# Side-chain replacements in a minibinder against GreA

The starting design was a helical minibinder of 64 residues, modelled against transcription elongation factor GreA from Chloroflexota.

Starting design: GPSPFEIVFRRVMRRLGDRADGMTPDELRDEFMAMLYPGYGDDSDEDRRAAERDFAALLARANQ

Target sequence: MPDNTVHYLTPQGYQELQEKLHHLRTVRRQEIAERLHLAMSEGGDLAENAEYEDAKNEQAFLEGEIMRLEDILSTAEIIEDNAPKDSVSLGNRVTLREVGVKDTEVYHLVGPAEANPRVGRISHQSPLGQALMGKQVGERVVVKAPDGEIEFEVLAID

Binder helix 1 lay against the target's strands, where its R10, R11, R14 and R15 formed salt bridges with an acidic patch made of target E98, D103, E105 and D147. Helix 3 rested its M35, L36, Y37 and P38 on a nonpolar surface comprising target P117, P127 and A145. From helix 4, D54 paired with target R118.

All structures and outcomes here were computed, and none was verified by measurement. Each mutant was built on the baseline, the best design up to that point, and compared with it. Replacements always refer to binder residues.

1. P4->K was annotated as reducing predicted affinity. In the baseline, this helix 1 proline sat against target G120, whereas the lysine mutant could not be placed reliably on the target. A compact ring can approach a glycine backbone closely, and a long, charged side chain may have been a poor substitute there. P4 was retained.

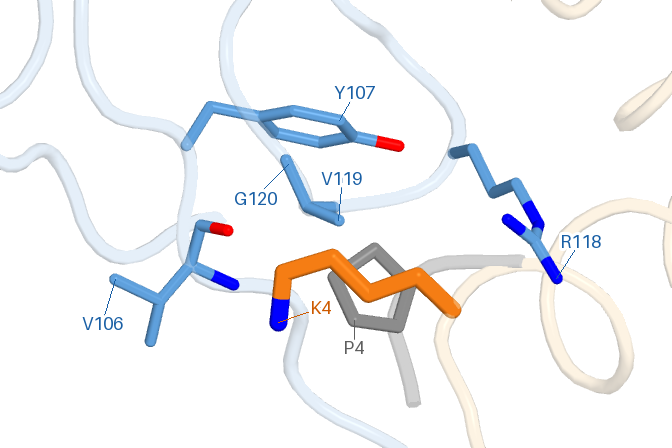
P4->K near target Y107, R118, V119 and G120, with the old side chain in gray, the new one in orange and target residues in blue. Here and below, any dashes link polar atoms that lie close in one sampled model; only those that persist from model to model count as bonds in the text.

2. It would seem that A50->G left predicted affinity where it was. The alanine, in helix 4, only grazed target R118, and the glycine made a hydrogen bond to that residue through its backbone. Glycine tends to loosen a helix, which may have offset the new bond. The baseline kept A50.

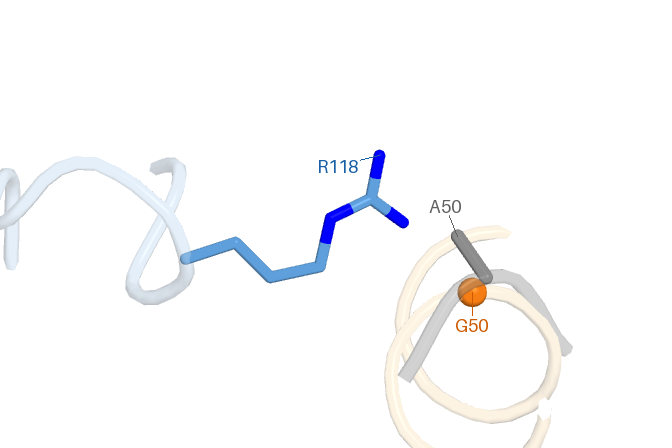
A50->G beside target R118, with the old binder laid onto the new pose.

3. The verdict on M35->F was a predicted loss. The methionine in helix 3 had leaned on target A145, and with phenylalanine no dependable binding arrangement emerged. Methionine can bend to follow a surface, so a broad, rigid ring was perhaps harder to accommodate. The replacement was dropped.

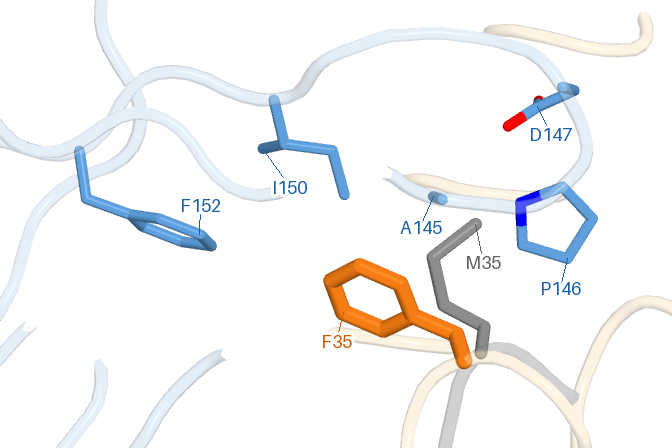
M35->F among target A145, P146, I150 and F152, with the mutant laid onto the earlier design's pose.

4. Carrying D47->T, the binder was expected to bind about as well as the baseline. The aspartate in helix 4 had no consistent partner on the target, and threonine came only into glancing contact with target K20 and N116. Removing the negative charge was apparently not enough to matter, and the baseline stood.

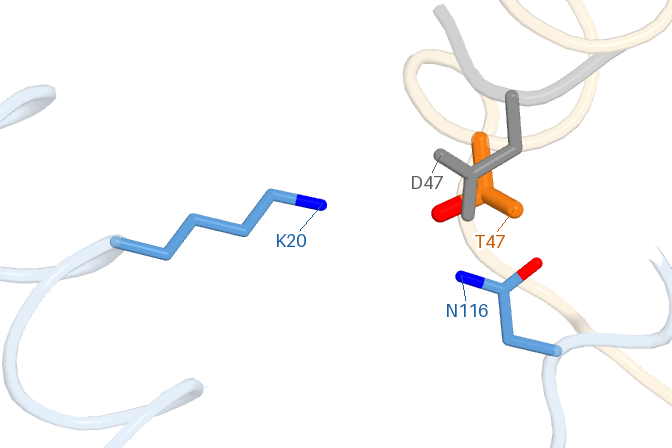
D47->T with target K20 and N116.

5. After Y40->Q, the modelled interface was plausibly less stable. The tyrosine, in helix 3, had only brushed target S126 and P127, yet the glutamine mutant had no well-defined position on the target. Such light contacts did not explain the loss, although the ring may have helped to shape this part of the binder. Y40 stayed.

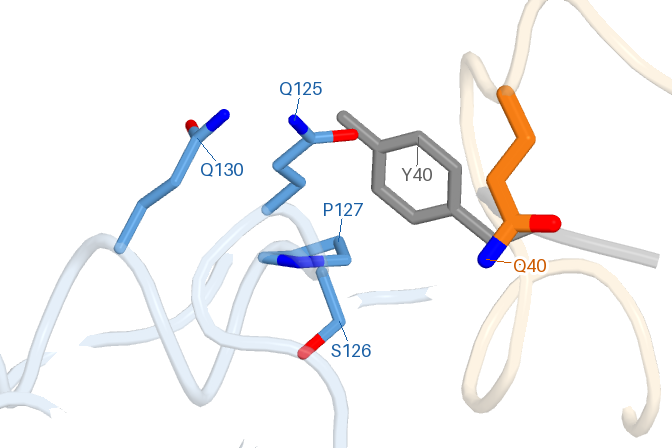
Y40->Q near target Q125, S126, P127 and Q130.

6. The computed outcome of L36->I was a destabilized complex. Leucine had rested against target P117 from helix 3, and its isomer left the binder's placement uncertain. Since both are nonpolar and equal in size, shape was the likely cause: isoleucine branches next to the backbone, which changes its reach and suits a helix less well. The leucine was kept.

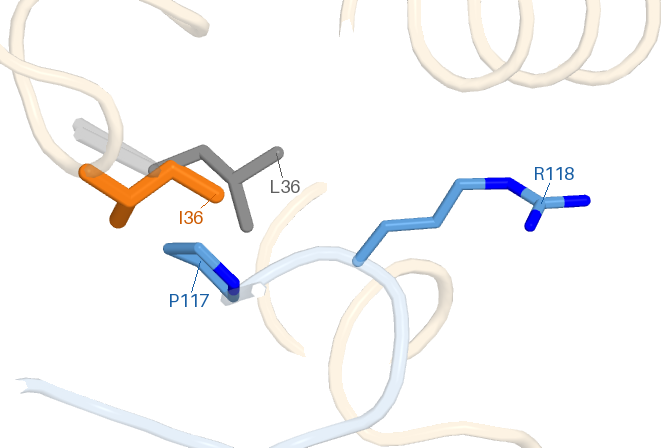
L36->I beside target P117 and R118, with the mutant laid onto the earlier design's pose.

7. D47->N was annotated as enhancing predicted affinity. Where aspartate had made no lasting contact, asparagine hydrogen-bonded to the backbone of target A115 and lay against target N116, and the binder shifted on the target. An amide can donate a hydrogen bond to a backbone carbonyl, which a carboxylate cannot. Because threonine had also removed the charge without benefit, this attachment to the target loop seemed the better explanation. The mutant became the baseline.

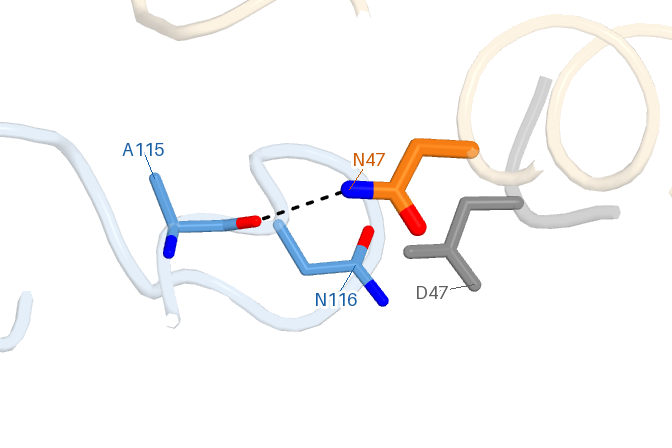
D47->N with target A115 and N116.

8. It appeared that P38->I left predicted affinity far higher. The proline in helix 3 had scarcely reached target P127. Isoleucine settled against target L128, V143 and A145, while its backbone hydrogen-bonded to target S126 and to the backbone of L128. Replacing proline frees a backbone NH and relaxes the local geometry, so the gain probably combined better backbone pairing with nonpolar burial. The binder shifted again: its G39 backbone bonded to target S123 and S126, and its F5 reached target P117. Binder L36 and Y37 came away from that proline, and binder N47 stopped leaning on target N116. I38 was carried forward.

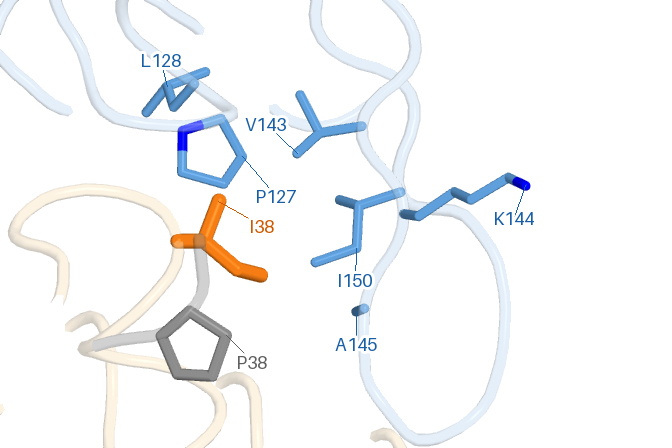
P38->I among target P127, L128, V143 and A145.

9. The computed verdict on D43->I was neutral. This loop aspartate had made marginal contact with target A115, and isoleucine lay on target P117 instead. Binder L36 regained target P117 and binder Y40 met target G120. Against that, the binder lost the salt bridge from R15 to target E98, the contact from A34 to target P146 and the backbone bond from G39 to target S123. Gains and losses may have cancelled, and the baseline was unchanged.

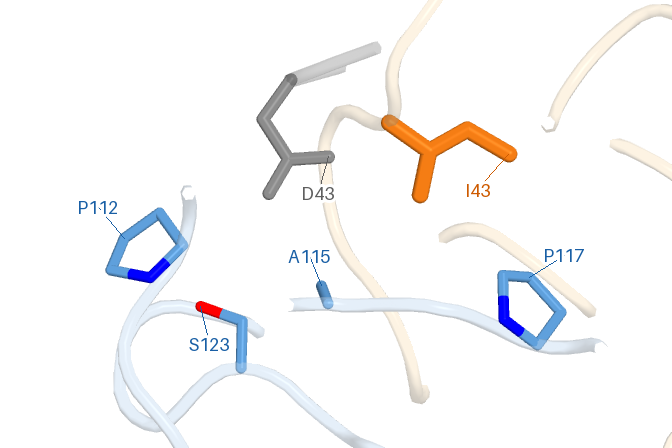
D43->I near target P112, A115, P117 and S123.

10. With A50->V, the design was predicted to be no different a binder from the baseline. Valine pressed against target R118, which alanine had only skimmed. A little more contact with a flexible, charged side chain was probably worth little, in keeping with the equally neutral glycine at this position. Alanine remained.

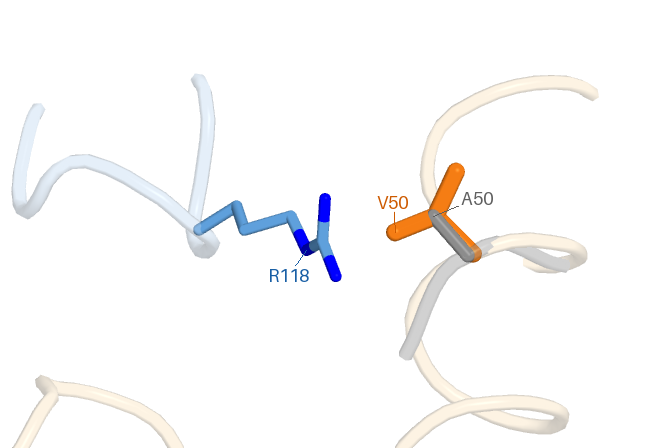
A50->V beside target R118.

11. The interface after R11->I was predicted to be far less stable. From helix 1, the arginine had formed salt bridges with target E98 and E105 while lying against target F152. The isoleucine mutant yielded no trustworthy model of the complex. A short, nonpolar side chain cannot pair with those carboxylates, which suggested that R11 was a principal anchor on the target's strands. It was retained.

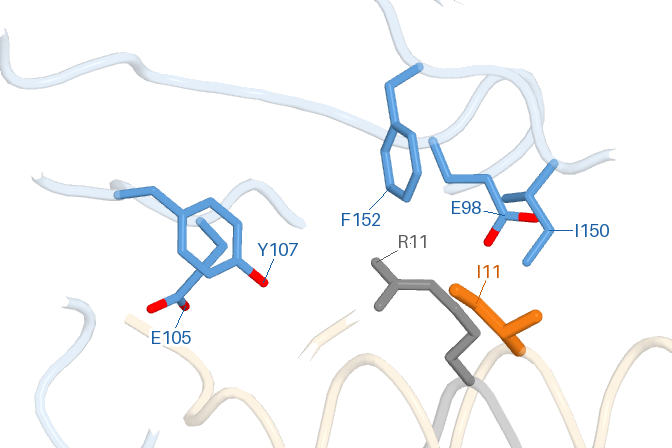
R11->I among target E98, E105, Y107, I150 and F152.

12. The outcome of G39->F was a complex of about the same computed stability. The glycine in helix 3 had bonded through its backbone to target S123 and S126. Phenylalanine kept the S126 bond, gave up the other and covered target Y107, L128 and F152. Binder R15 exchanged its salt bridge with target E98 for a bond to the backbone of target G148, while binder R10 and A34 lost target D103 and P146, respectively. The ring found a nonpolar surface, but fitting it in may have cost as much as it earned. It was not adopted.

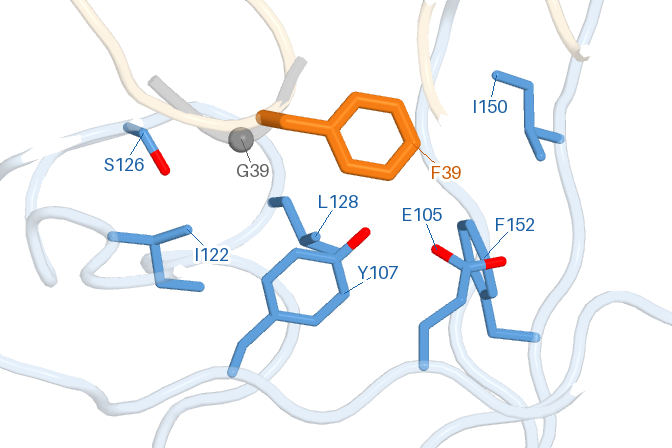
G39->F among target Y107, S126, L128 and F152.

13. G39->I was annotated as affinity-enhancing in the prediction. Isoleucine added contact with target Y107 and L128 and, of the glycine's backbone bonds, preserved the one to target S126. Binder Y40 also reached target Y107, binder R15 bonded to the backbone of target G148, and binder P4 moved from target G120 to P117. Binder R10 and A34 lost the same partners as with phenylalanine, but the salt bridge from R15 to target E98 was not lost. The smaller side chain may have filled the space with less disturbance to its neighbours. I39 entered the baseline.

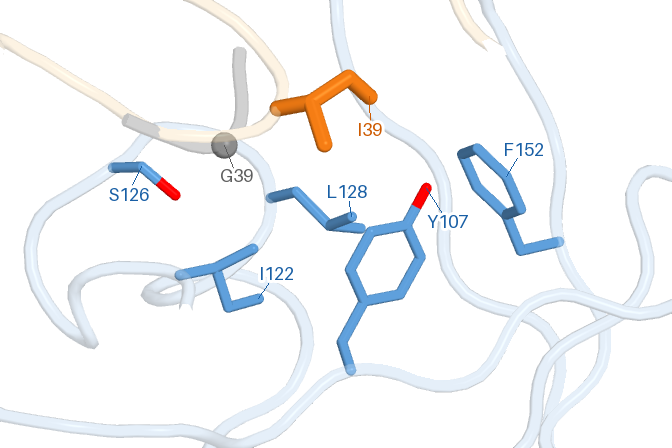
G39->I among target Y107, I122, S126 and L128.

14. It would seem that M35->R left predicted affinity much lower. By this stage the methionine lay against target I150. Arginine kept that contact and added a salt bridge with target E98, but binder R15 lost both its hold on target I150 and its bond to the backbone of target G148. A further positive charge may have crowded the arginines already serving this patch, outweighing the new salt bridge. M35 stayed in place.

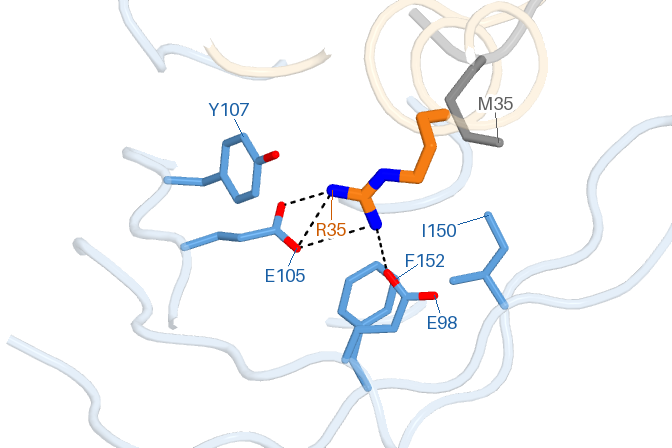
M35->R near target E98, E105, I150 and F152.

15. The verdict on F5->L + D43->I was a predicted gain. In helix 1, phenylalanine had touched target P117 and R118, and leucine kept only P117. In the loop, aspartate had by now come to rest on target P117, and isoleucine extended the contact to target A115, a sensible match for these nonpolar residues. Binder P4 returned to target G120 from P117 and R118, binder Y40 met target N116, binder A50 met target R118, and binder N47 left target P117. D43->I alone had been neutral on an earlier baseline and F5->L was not tried alone, so neither could be credited separately. Both were carried forward.

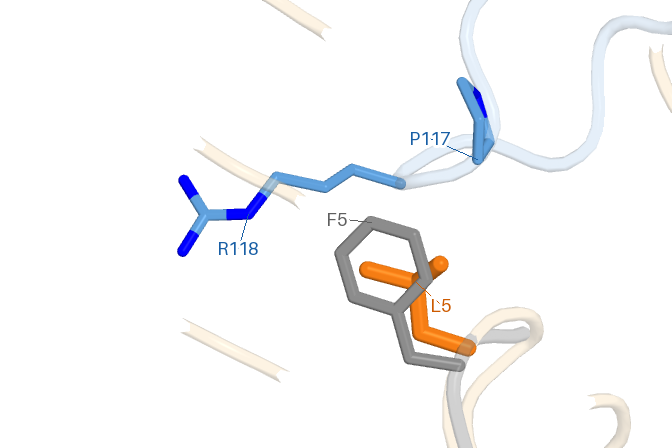
F5->L beside target P117 and R118.

16. Carrying N47->T, the binder was probably equal to the baseline in predicted strength. The asparagine's hydrogen bond to the backbone of target A115 gave way to contact between threonine and target N116. Asparagine had outperformed threonine in the starting design, so its bond may have mattered less once binder Y40 and I43 also held this target loop. N47 was kept.

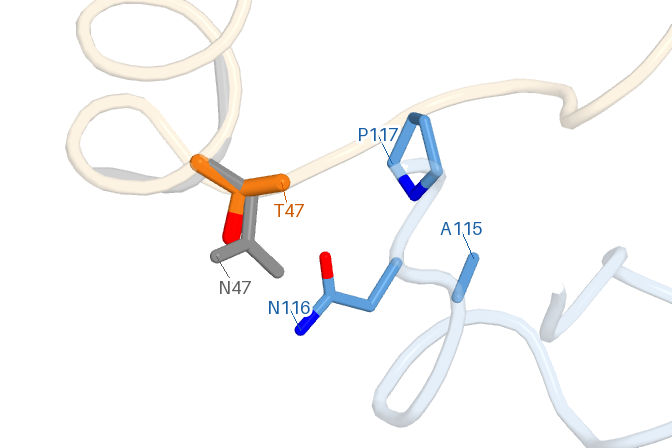
N47->T with target A115, N116 and P117.

17. After Y37->H, the modelled interface was plausibly as stable as before. The tyrosine in helix 3 had lain on target P127, whereas the smaller histidine only just reached target S126 and P127. Aromatic rings often sit well on proline, but this contact seemed to contribute little. The baseline retained Y37.

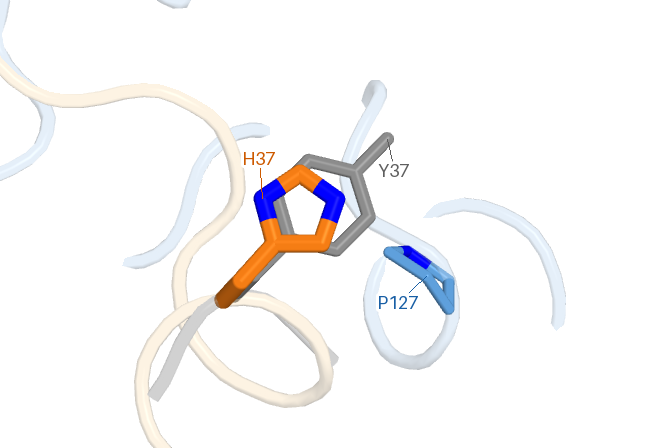
Y37->H beside target P127.

18. I38->W + Y40->V left the predicted stability of the complex essentially unchanged. At position 38, isoleucine had contacted target A145, and tryptophan spread over target P127, V143 and P146 as well. At position 40, tyrosine had lain among target Y107, N116, P117, G120, R121 and I122, of which valine reached only P117 and I122. The backbone bonds to target L128 and S123 survived, and binder R11 gained contact with target I150. Wider coverage at one position may have compensated for narrower coverage at the other, but neither replacement was tested alone. The pair was not adopted.

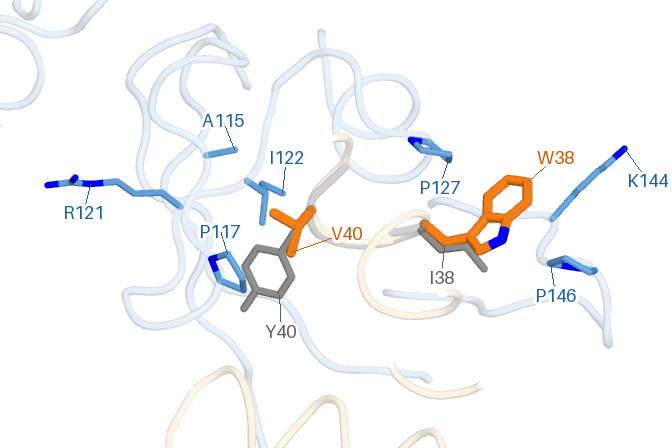
I38->W + Y40->V near target P117, R121, I122, P127 and P146.

The best design overall was mutant 15, which carried F5->L + P38->I + G39->I + D43->I + D47->N. It was predicted to bind far better than the starting design, and its interface was modelled with confidence.

Final design: GPSPLEIVFRRVMRRLGDRADGMTPDELRDEFMAMLYIIYGDISDENRRAAERDFAALLARANQ

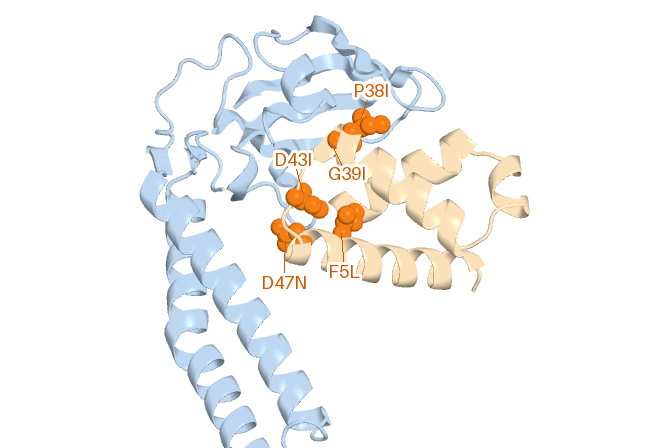
The whole final complex, with the target in pale blue, the binder in pale orange and the side chains that differ from the start as orange spheres.

Against this target, the predictions favored arginines on binder helix 1 facing the acidic patch. R11, paired with target E98 and E105, had the clearest support. Binder R10, R14 and R15 paired with target D103, E98 and D147 in the final model, although they were never replaced. The other main support was helix 3, where the backbone of positions 38, 39 and 40 hydrogen-bonded to target L128, S126 and S123, respectively. Here the predictions favored a nonpolar residue with a free backbone NH at 38, and a medium-sized aliphatic one at 39 against target Y107 and L128. Tyrosine at 40 was preferred to glutamine, while valine was tolerated there alongside W38.

Around the target loop from A115 to R118 and the adjoining G120, the favored binder offered nonpolar P4, L5, L36 and I43, together with a hydrogen bond from N47, where threonine eventually served as well. Binder positions 37 and 50 were indifferent to the replacements tried. The predictions argued most strongly against exchanging R11 for a short nonpolar side chain or putting arginine in place of the flexible, uncharged M35. They also disfavored a rigid ring at 35, lysine at 4, branching next to the backbone at 36 and proline at 38.